A tryptophan in the loop at the tail of the target chain is the most distinctive residue of this site, a broad aromatic side chain beside helices that carry both acidic and hydrophobic groups. The target is a DUF6514 family protein from Eubacteriales, possibly just one domain of it, and the binder is a nanobody.

Target sequence: MGCGRGPRTIYQYLAVEQTLFSCELGRYTAFGIAAQKRVPDGWRQIAFVPDICTNAQQAQRLAQLCTQGQLEPIHLMDVIEDFVADPCSWP

Starting nanobody: EVQLVESGGGVVQPGGSLRLSCAASGSTFIINRMYWYRQAAGIERELIATIKKGGGADYVDSVKGRFTISRDNSENTMYLQMNSLRAEDTGLYYCAAYYFSPLGLGAYWGQGTLVTVSS

This is the structural model for those sequences.
Amino acid sequence: MGCGRGPRTIYQYLAVEQTLFSCELGRYTAFGIAAQKRVPDGWRQIAFVPDICTNAQQAQRLAQLCTQGQLEPIHLMDVIEDFVADPCSWP
Amino acid sequence: EVQLVESGGGVVQPGGSLRLSCAASGSTFIINRMYWYRQAAGIERELIATIKKGGGADYVDSVKGRFTISRDNSENTMYLQMNSLRAEDTGLYYCAAYYFSPLGLGAYWGQGTLVTVSS
């Protein structure tokens, strides 16, 4: 196959489980998204957005999509906003 | 495949105005979020403005009050009105869009249009 370069992977996104508390729910499990940047010695966490949802599979799918698309971290909050605003679109 | 084509760049004196356009072709849907970036020589590309399909816009501090982003969803086209231009606004201006759905996330980039602010 032709002159194209292989994928460039400089960012990685991970779903991160949290134990949180609220007055209504008490202790509950939630998920956040961590953004990581490739560095010579591995990965360095450069952002974390907590408590985006309580569904593990949705959080993992979102992180996977951000990684596959190589989302630039400056846009992470925009993507999370769109995700949270339309949860019915997500399996 | 979505393609983004910028236009409207040119040479202008300090204090002048320019209007940039970014036309999206090949899309059968209205793109939810579109962005303007700029890149001066020797500097990494920076985000300067963003707009949602509903019209909500946001700007970095260095352009706030001087630049206005807008869009025409019927033409799938985004605009950047640049007023009170300064020498430091010189650079290559790119539009970008993200496709985001449960099926995927990707980025589309234009090739850029050059803006030169010099006396």

Every structure and binding outcome here comes from computation, and none from experiment. Numbering runs sequentially along each chain, without an antibody scheme. The target's site lies between Arg61 and Pro91, and every binder residue discussed falls outside that range.

At the start, the binder's CDR1 loop presents Arg33 to the target's acidic Asp78, Glu81 and Asp82, and Tyr35 to His75 and Asp78. Framework Tyr37 hydrogen-bonds to target His75. In CDR3, Phe100 rests on the target's tryptophan, Trp90, and Leu105 lies against Leu65 and Val79. Each step makes one or two swaps in the template, meaning the best design so far.

## Step 1: Position 33

Swapping Arg33 to Val in CDR1 is predicted to be deleterious. The arginine lies along target Asp78 and forms salt bridges with it, Glu81 and Asp82. Valine is short and uncharged, so it probably cannot serve this acidic patch, and the variant has no reliable modelled placement.

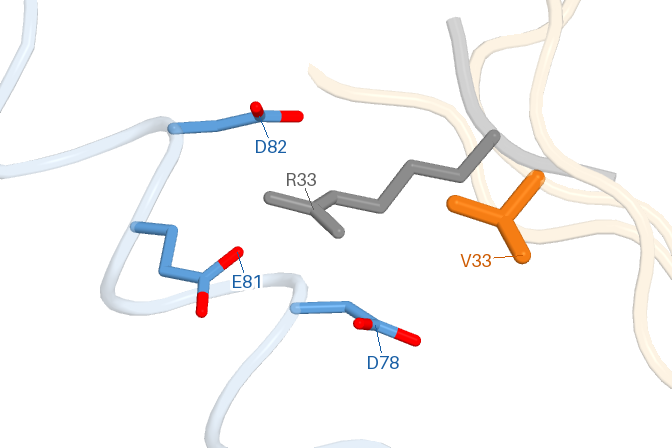
Arg33 to Val near target Asp78, Glu81 and Asp82, with the old side chain gray, the new one orange and target residues blue. These views use one predicted model apiece and draw its polar contacts as dashes; the text follows the consensus of the predictions, so the two can differ.

## Step 2: Positions 33 and 103

With Arg33 to Val joined by Leu103 to Glu in CDR3, predicted binding is weaker than the template's. Leu103 only grazes target Leu65, so losing the arginine's salt bridges is the likelier cause, although the new contacts are too uncertain to read.

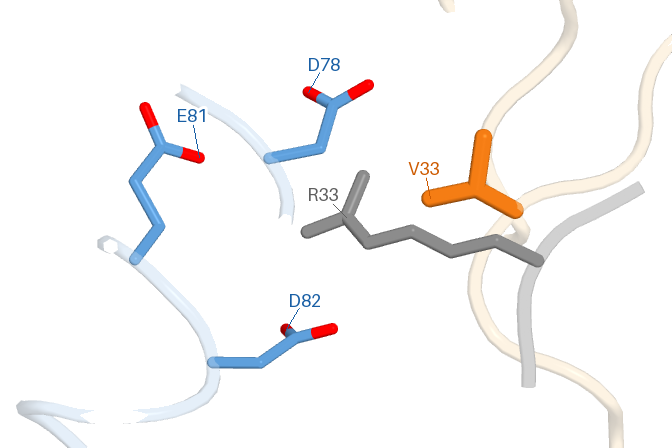
Arg33 to Val, beside target Asp78, Glu81 and Asp82.

## Step 3: Positions 35 and 101

Tyr35 to Phe with Ser101 to Tyr gives a predicted loss. Phenylalanine keeps the ring that meets target His75 but lacks the hydroxyl that bonds to Asp78. Tyrosine adds bulk at a CDR3 position with no lasting target contact. The complex is poorly defined, and either swap could be responsible.

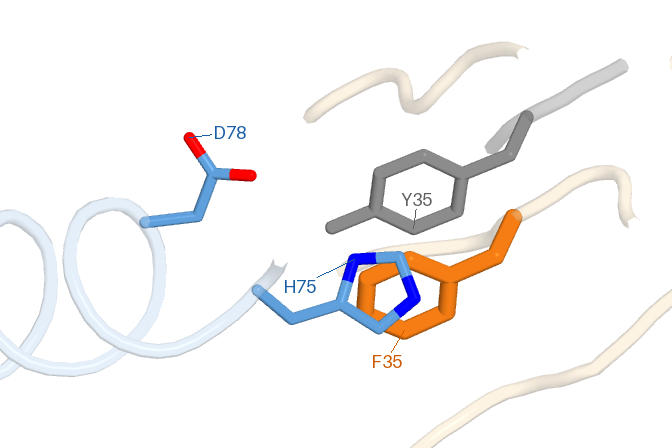
Tyr35 to Phe, with target His75 and Asp78.

## Step 4: Positions 102 and 103

Pro102 to Leu and Leu103 to Val together send computed binding down. The original CDR3 residues make only light contact, Pro102 with target Arg61 and Pro91, and Leu103 with Leu65. The variant cannot be placed with confidence. Proline restricts the backbone, so altered loop shape is one possible explanation.

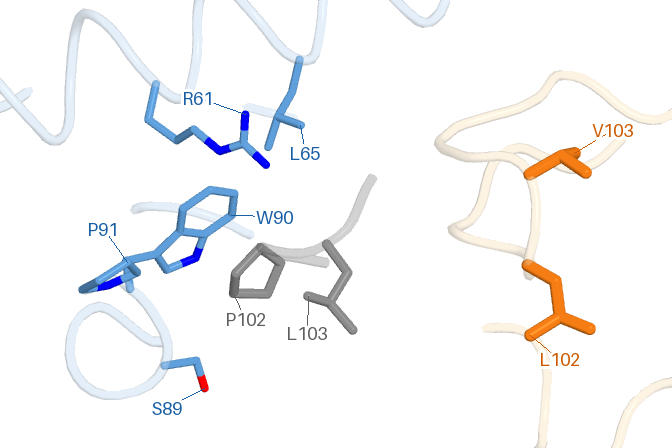
Pro102 to Leu and Leu103 to Val, laid onto the earlier pose, near target Arg61, Leu65, Trp90 and Pro91.

## Step 5: Positions 33 and 35

Combining Arg33 to Tyr with Tyr35 to Arg is predicted to be harmful. Both original side chains engage target Asp78, and exchanging them leaves no dependable pose. CDR1 keeps its composition and charge, which suggests that the placement of each group matters.

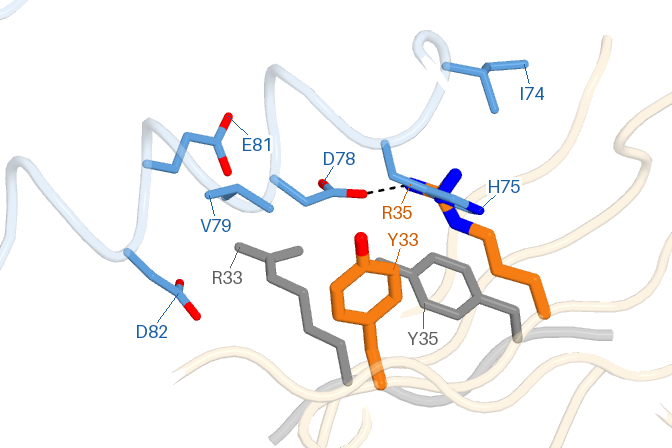
Arg33 to Tyr and Tyr35 to Arg, near target His75, Asp78, Glu81 and Asp82.

## Step 6: Positions 33 and 98

Predicted binding is weaker after Arg33 to Ser and Tyr98 to Leu. Serine cannot reproduce the salt bridges, while Tyr98 in CDR3 has no consistent target contact in this template. The new pose is uncertain, and the swaps' effects cannot be separated. The starting design remains the template.

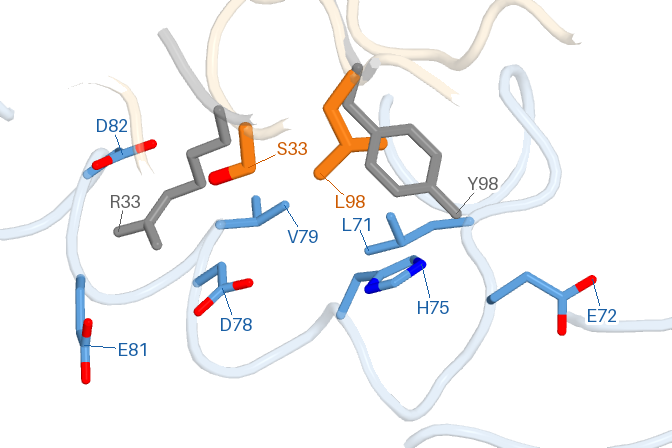
Tyr98 to Leu and Arg33 to Ser, near target His75, Asp78, Val79, Glu81 and Asp82.

## Step 7: Positions 100 and 102

Phe100 to Leu with Pro102 to Asn is predicted to be beneficial. Phe100 meets only target Trp90, whereas leucine also reaches the hydrophobic Val79 and Phe83. Asn102 bonds through its backbone to target Arg61, bonds to the backbone of Ser89 and lies against Trp90 and Pro91. Binder Tyr98 now engages Asp78 and the Val79 backbone. This step alone cannot divide the credit, and both swaps enter the template.

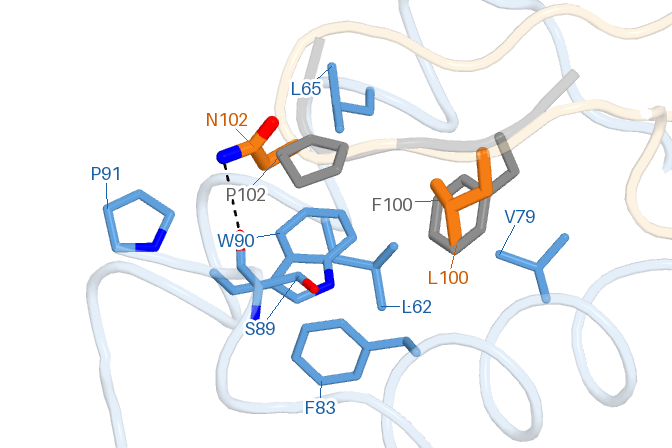
Phe100 to Leu and Pro102 to Asn, among target Val79, Phe83, Ser89, Trp90 and Pro91.

## Step 8: Position 100

Changing Leu100 to Tyr brings a predicted loss. Tyrosine sits against target Trp90 and Pro91, giving up Val79 and Phe83. Binder Leu105 gains contacts, but Tyr98 loses its bonds to the target backbone. Like phenylalanine before it, this ring seems to fit the space beside the helix less well than leucine, which stays.

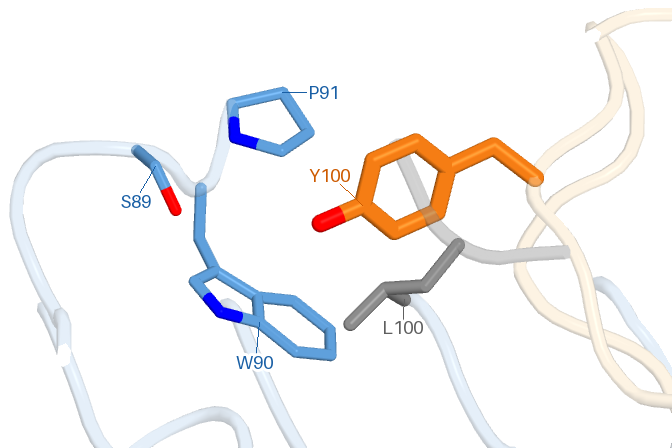
Leu100 to Tyr, with the old binder laid onto the new pose, by target Ser89, Trp90 and Pro91.

## Step 9: Position 32

For Asn32 to Lys in CDR1, computed binding goes down. Both residues merely brush target Asp82, so the added charge earns no salt bridge. Elsewhere, binder Leu47 and Leu100 gain packing while Asn102 and Trp109 lose some. These mixed changes offer no clear explanation, and Asn32 stays.

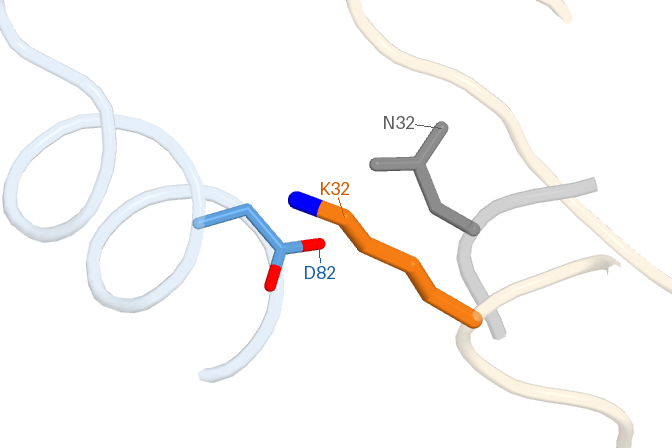
Asn32 to Lys, next to target Asp82.

## Step 10: Positions 57 and 103

Ala57 to Thr with Leu103 to Arg is predicted to be neutral. Position 57 in CDR2 has no persistent target contact either way, and position 103 only skims target Arg61 and Leu65. Both appear peripheral, and the template is unchanged.

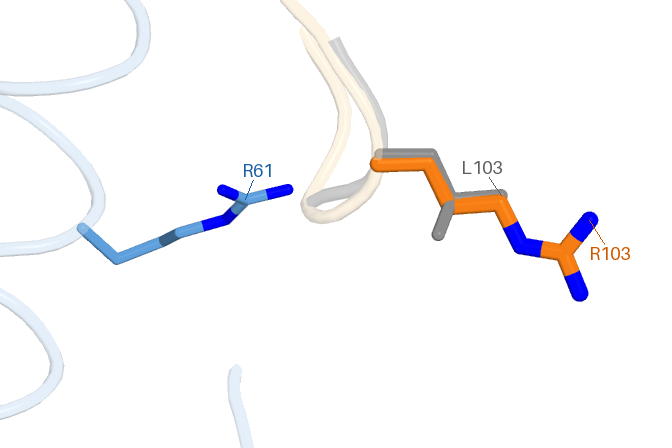
Leu103 to Arg, next to target Arg61.

## Step 11: Position 102

Returning Asn102 to Pro gives a predicted gain. Proline keeps the backbone bond to target Arg61 and the contact with Trp90, while giving up Ser89 and Pro91. The contacts do not explain the gain, though a stiffer loop might. This new template differs from the start only by Phe100 to Leu, which isolates that swap as helpful in the predictions.

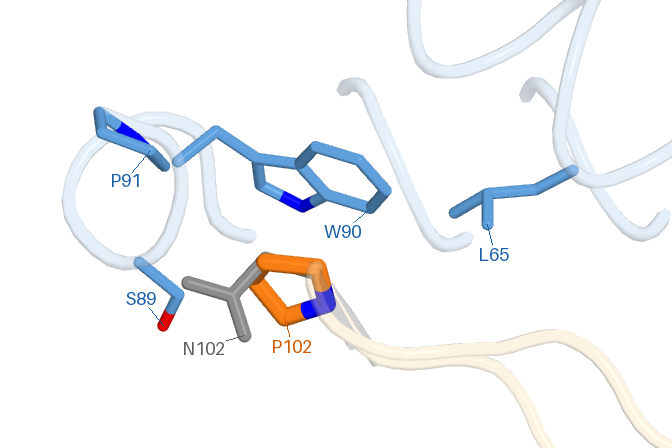
Asn102 to Pro, with target Leu65, Ser89, Trp90 and Pro91.

## Step 12: Position 98

Tyr98 to Lys is predicted to be strongly deleterious. In this template the tyrosine lies across target Asp78 and Val79, hydrogen-bonding to their backbones and to Asp82. The lysine variant has no trustworthy pose. Even beside acidic residues, a flexible positive side chain seems a poor substitute for the ring and hydroxyl.

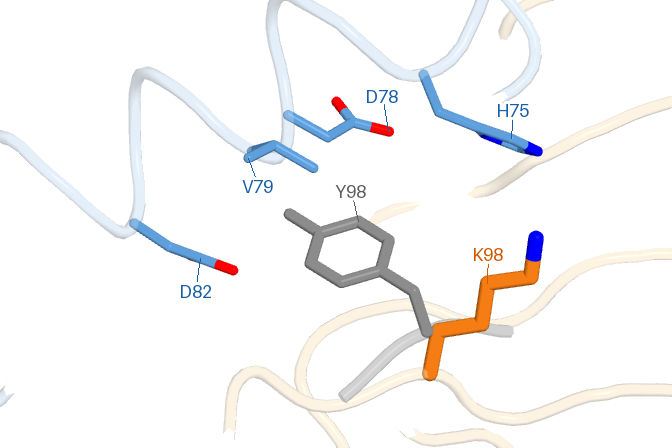
Tyr98 to Lys, with target His75, Asp78, Val79 and Asp82.

## Step 13: Positions 103 and 107

With Leu103 to Glu and Ala107 to Thr, both in CDR3, computed binding goes up. Alanine hardly reaches target Gly69, whereas threonine bonds to its backbone and rests against Leu71. Position 103 remains at the fringe. Binder Lys52 gains a salt bridge to target Glu81, while Leu105 loses Val79. The contacts point toward threonine, but neither swap is tested alone. Both join the template.

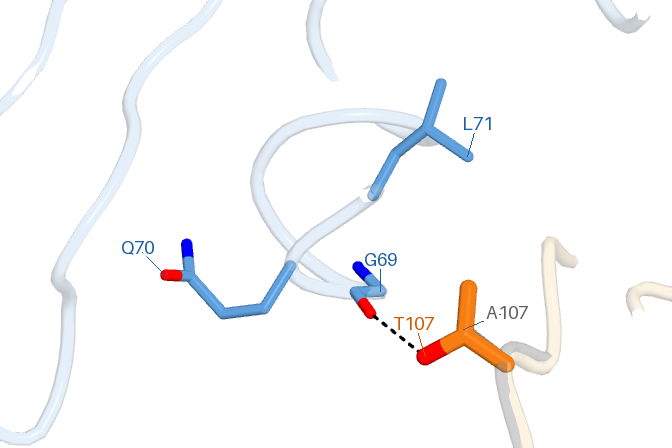
Ala107 to Thr, beside target Gly69, Gln70 and Leu71.

## Step 14: Position 33

Arg33 to Tyr, on its own, produces a large predicted loss. Tyrosine touches target Asp78 and Asp82 and hydrogen-bonds to Glu81, but cannot form salt bridges. The binder moves, separating Leu100 from Val79 and Phe83 and breaking the bond between Pro102 and Arg61. Arginine's charge and reach may therefore help position the whole interface.

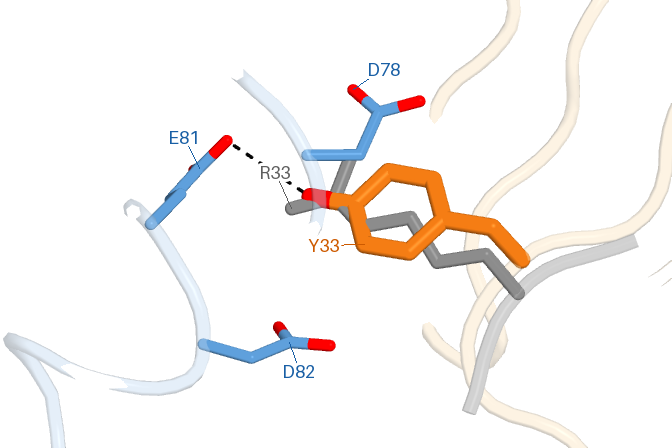
Arg33 to Tyr, facing target Asp78, Glu81 and Asp82.

## Step 15: Positions 98 and 101

Pairing Tyr98 to Thr with Ser101 to Gly is predicted to be harmful. Threonine meets only target His75, abandoning Asp78, Val79 and Asp82, and glycine loses serine's faint contacts. The binder settles differently: Glu103 and Leu105 gain backbone bonds, but Leu100 leaves Val79 and Phe83. The missing ring, a looser loop or both may contribute.

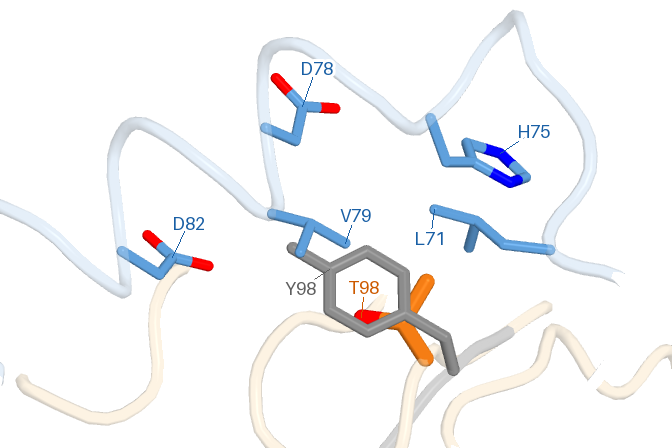
Tyr98 to Thr, with target Leu71, His75, Asp78, Val79 and Asp82.

## Step 16: Positions 35 and 107

After Tyr35 to Asn and Thr107 to Gln, predicted binding is much weaker. The template residues each combine packing with a hydrogen bond, Tyr35 at target His75 and Asp78, and Thr107 at Leu71 and Gly69. Their replacements are polar too, but may have unsuitable reach. The variant lacks a well-defined pose, and neither swap can be singled out.

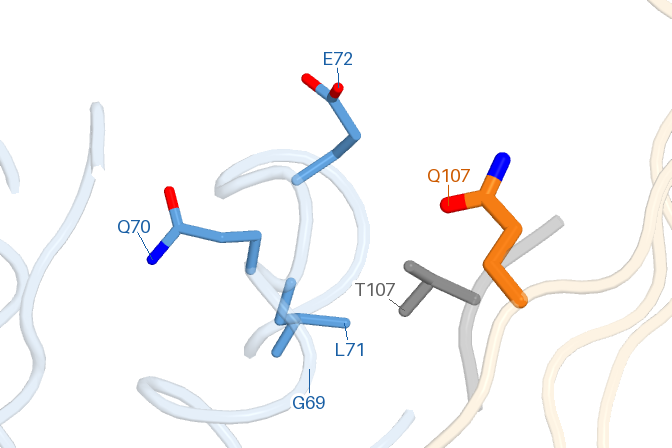
Thr107 to Gln, near target Gly69, Gln70, Leu71 and Glu72.

## Step 17: Position 101

Ser101 to Phe sends computed binding sharply down. Serine only grazes target Leu65 and Trp90, and phenylalanine finds no stable partner. However, binder Tyr98 loses its bonds to the target backbone, and Asn32 its bond to Asp82. The effect looks indirect, perhaps because the bulky ring disturbs CDR3.

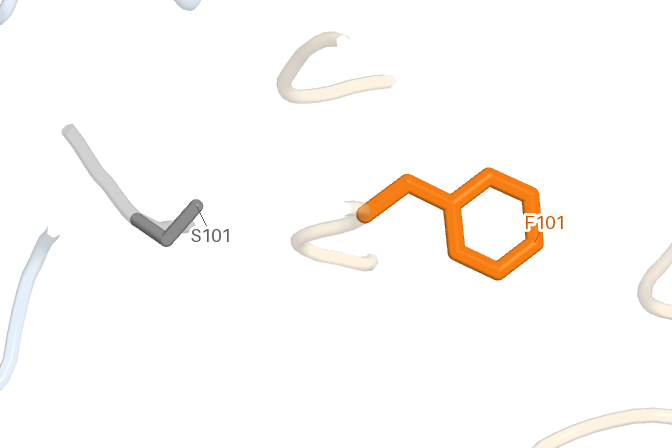
Ser101 to Phe, with the old binder laid onto the new pose and no target residue near enough to draw.

## Step 18: Position 107

Swapping Thr107 to Leu is predicted to be very harmful. Leucine has no hydroxyl for the target's Gly69 backbone, and it leaves Leu71 for a glancing contact with His75. Binder Leu105 also loses target Cys66. A compact hydrogen-bonding side chain appears to suit this loop, so Thr107 stays.

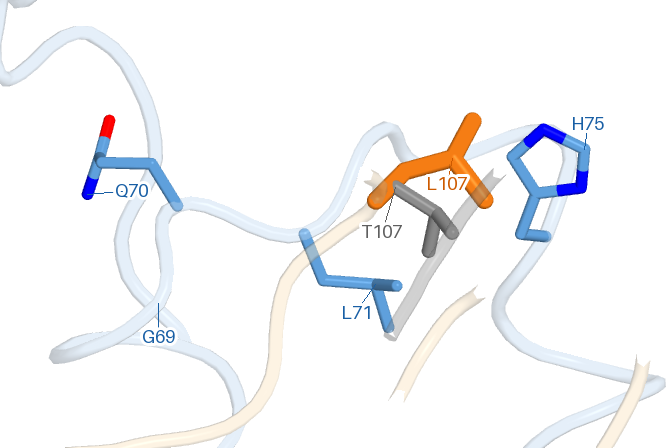
Thr107 to Leu, near target Gly69, Gln70, Leu71 and His75.

## Step 19: Position 104

Gly104 to Leu in CDR3 is predicted to be helpful. Either residue makes only slight contact with target Leu65, so direct packing does not explain the result. Neighbouring Leu105 regains target Val79, suggesting that replacing the flexible glycine adjusts the loop. The swap is carried forward.

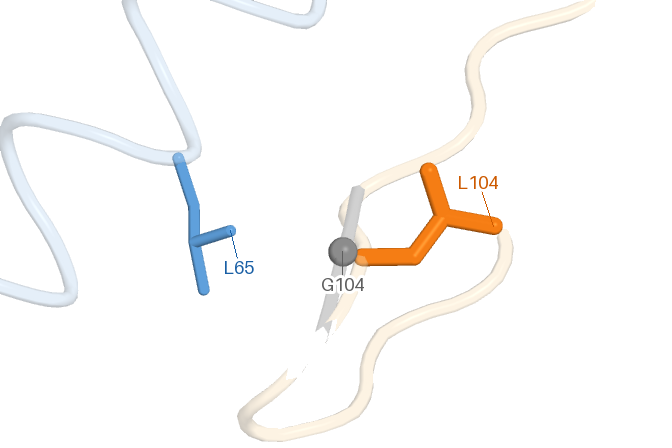
Gly104 to Leu, beside target Leu65.

## The resulting design

The best design overall is that of step 19, with predicted binding far stronger than the start's and a confidently modelled interface. It carries Phe100 to Leu, Leu103 to Glu, Gly104 to Leu and Ala107 to Thr.

Final nanobody: EVQLVESGGGVVQPGGSLRLSCAASGSTFIINRMYWYRQAAGIERELIATIKKGGGADYVDSVKGRFTISRDNSENTMYLQMNSLRAEDTGLYYCAAYYLSPELLGTYWGQGTLVTVSS

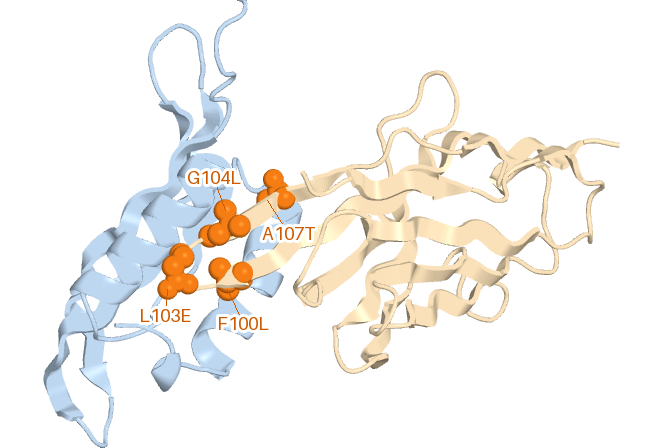
The whole final complex, with the target pale blue, the binder pale orange and side chains that differ from the start as orange spheres.

Along the target's acidic helix, the predictions favor a long, positive arginine at binder position 33, facing Asp78, Glu81 and Asp82, with Asn32 and Lys52 in support. Tyrosines at 35 and 98 combine ring packing with hydrogen bonds to the same helix, and Tyr37 bonds to target His75.

For the hydrophobic surface, they favor leucine at 100, against target Val79, Phe83 and Trp90, while Leu105 covers Leu65, Cys66, Leu71 and Val79. Threonine at 107 supplies a small hydrogen-bonding partner for the target's Gly69 backbone. Proline at 102 and leucine at 104 are also preferred, possibly for loop shape, and position 103 appears tolerant of either charge.

The predictions argue against removing the charge at 33, replacing the tyrosines at 35 or 98 (though 35 changes only in paired swaps), placing aromatic rings at 100 or 101, or lengthening the side chain at 107. They also discourage adding positive charge simply because the target is acidic nearby, since lysine at either 32 or 98 is a predicted loss.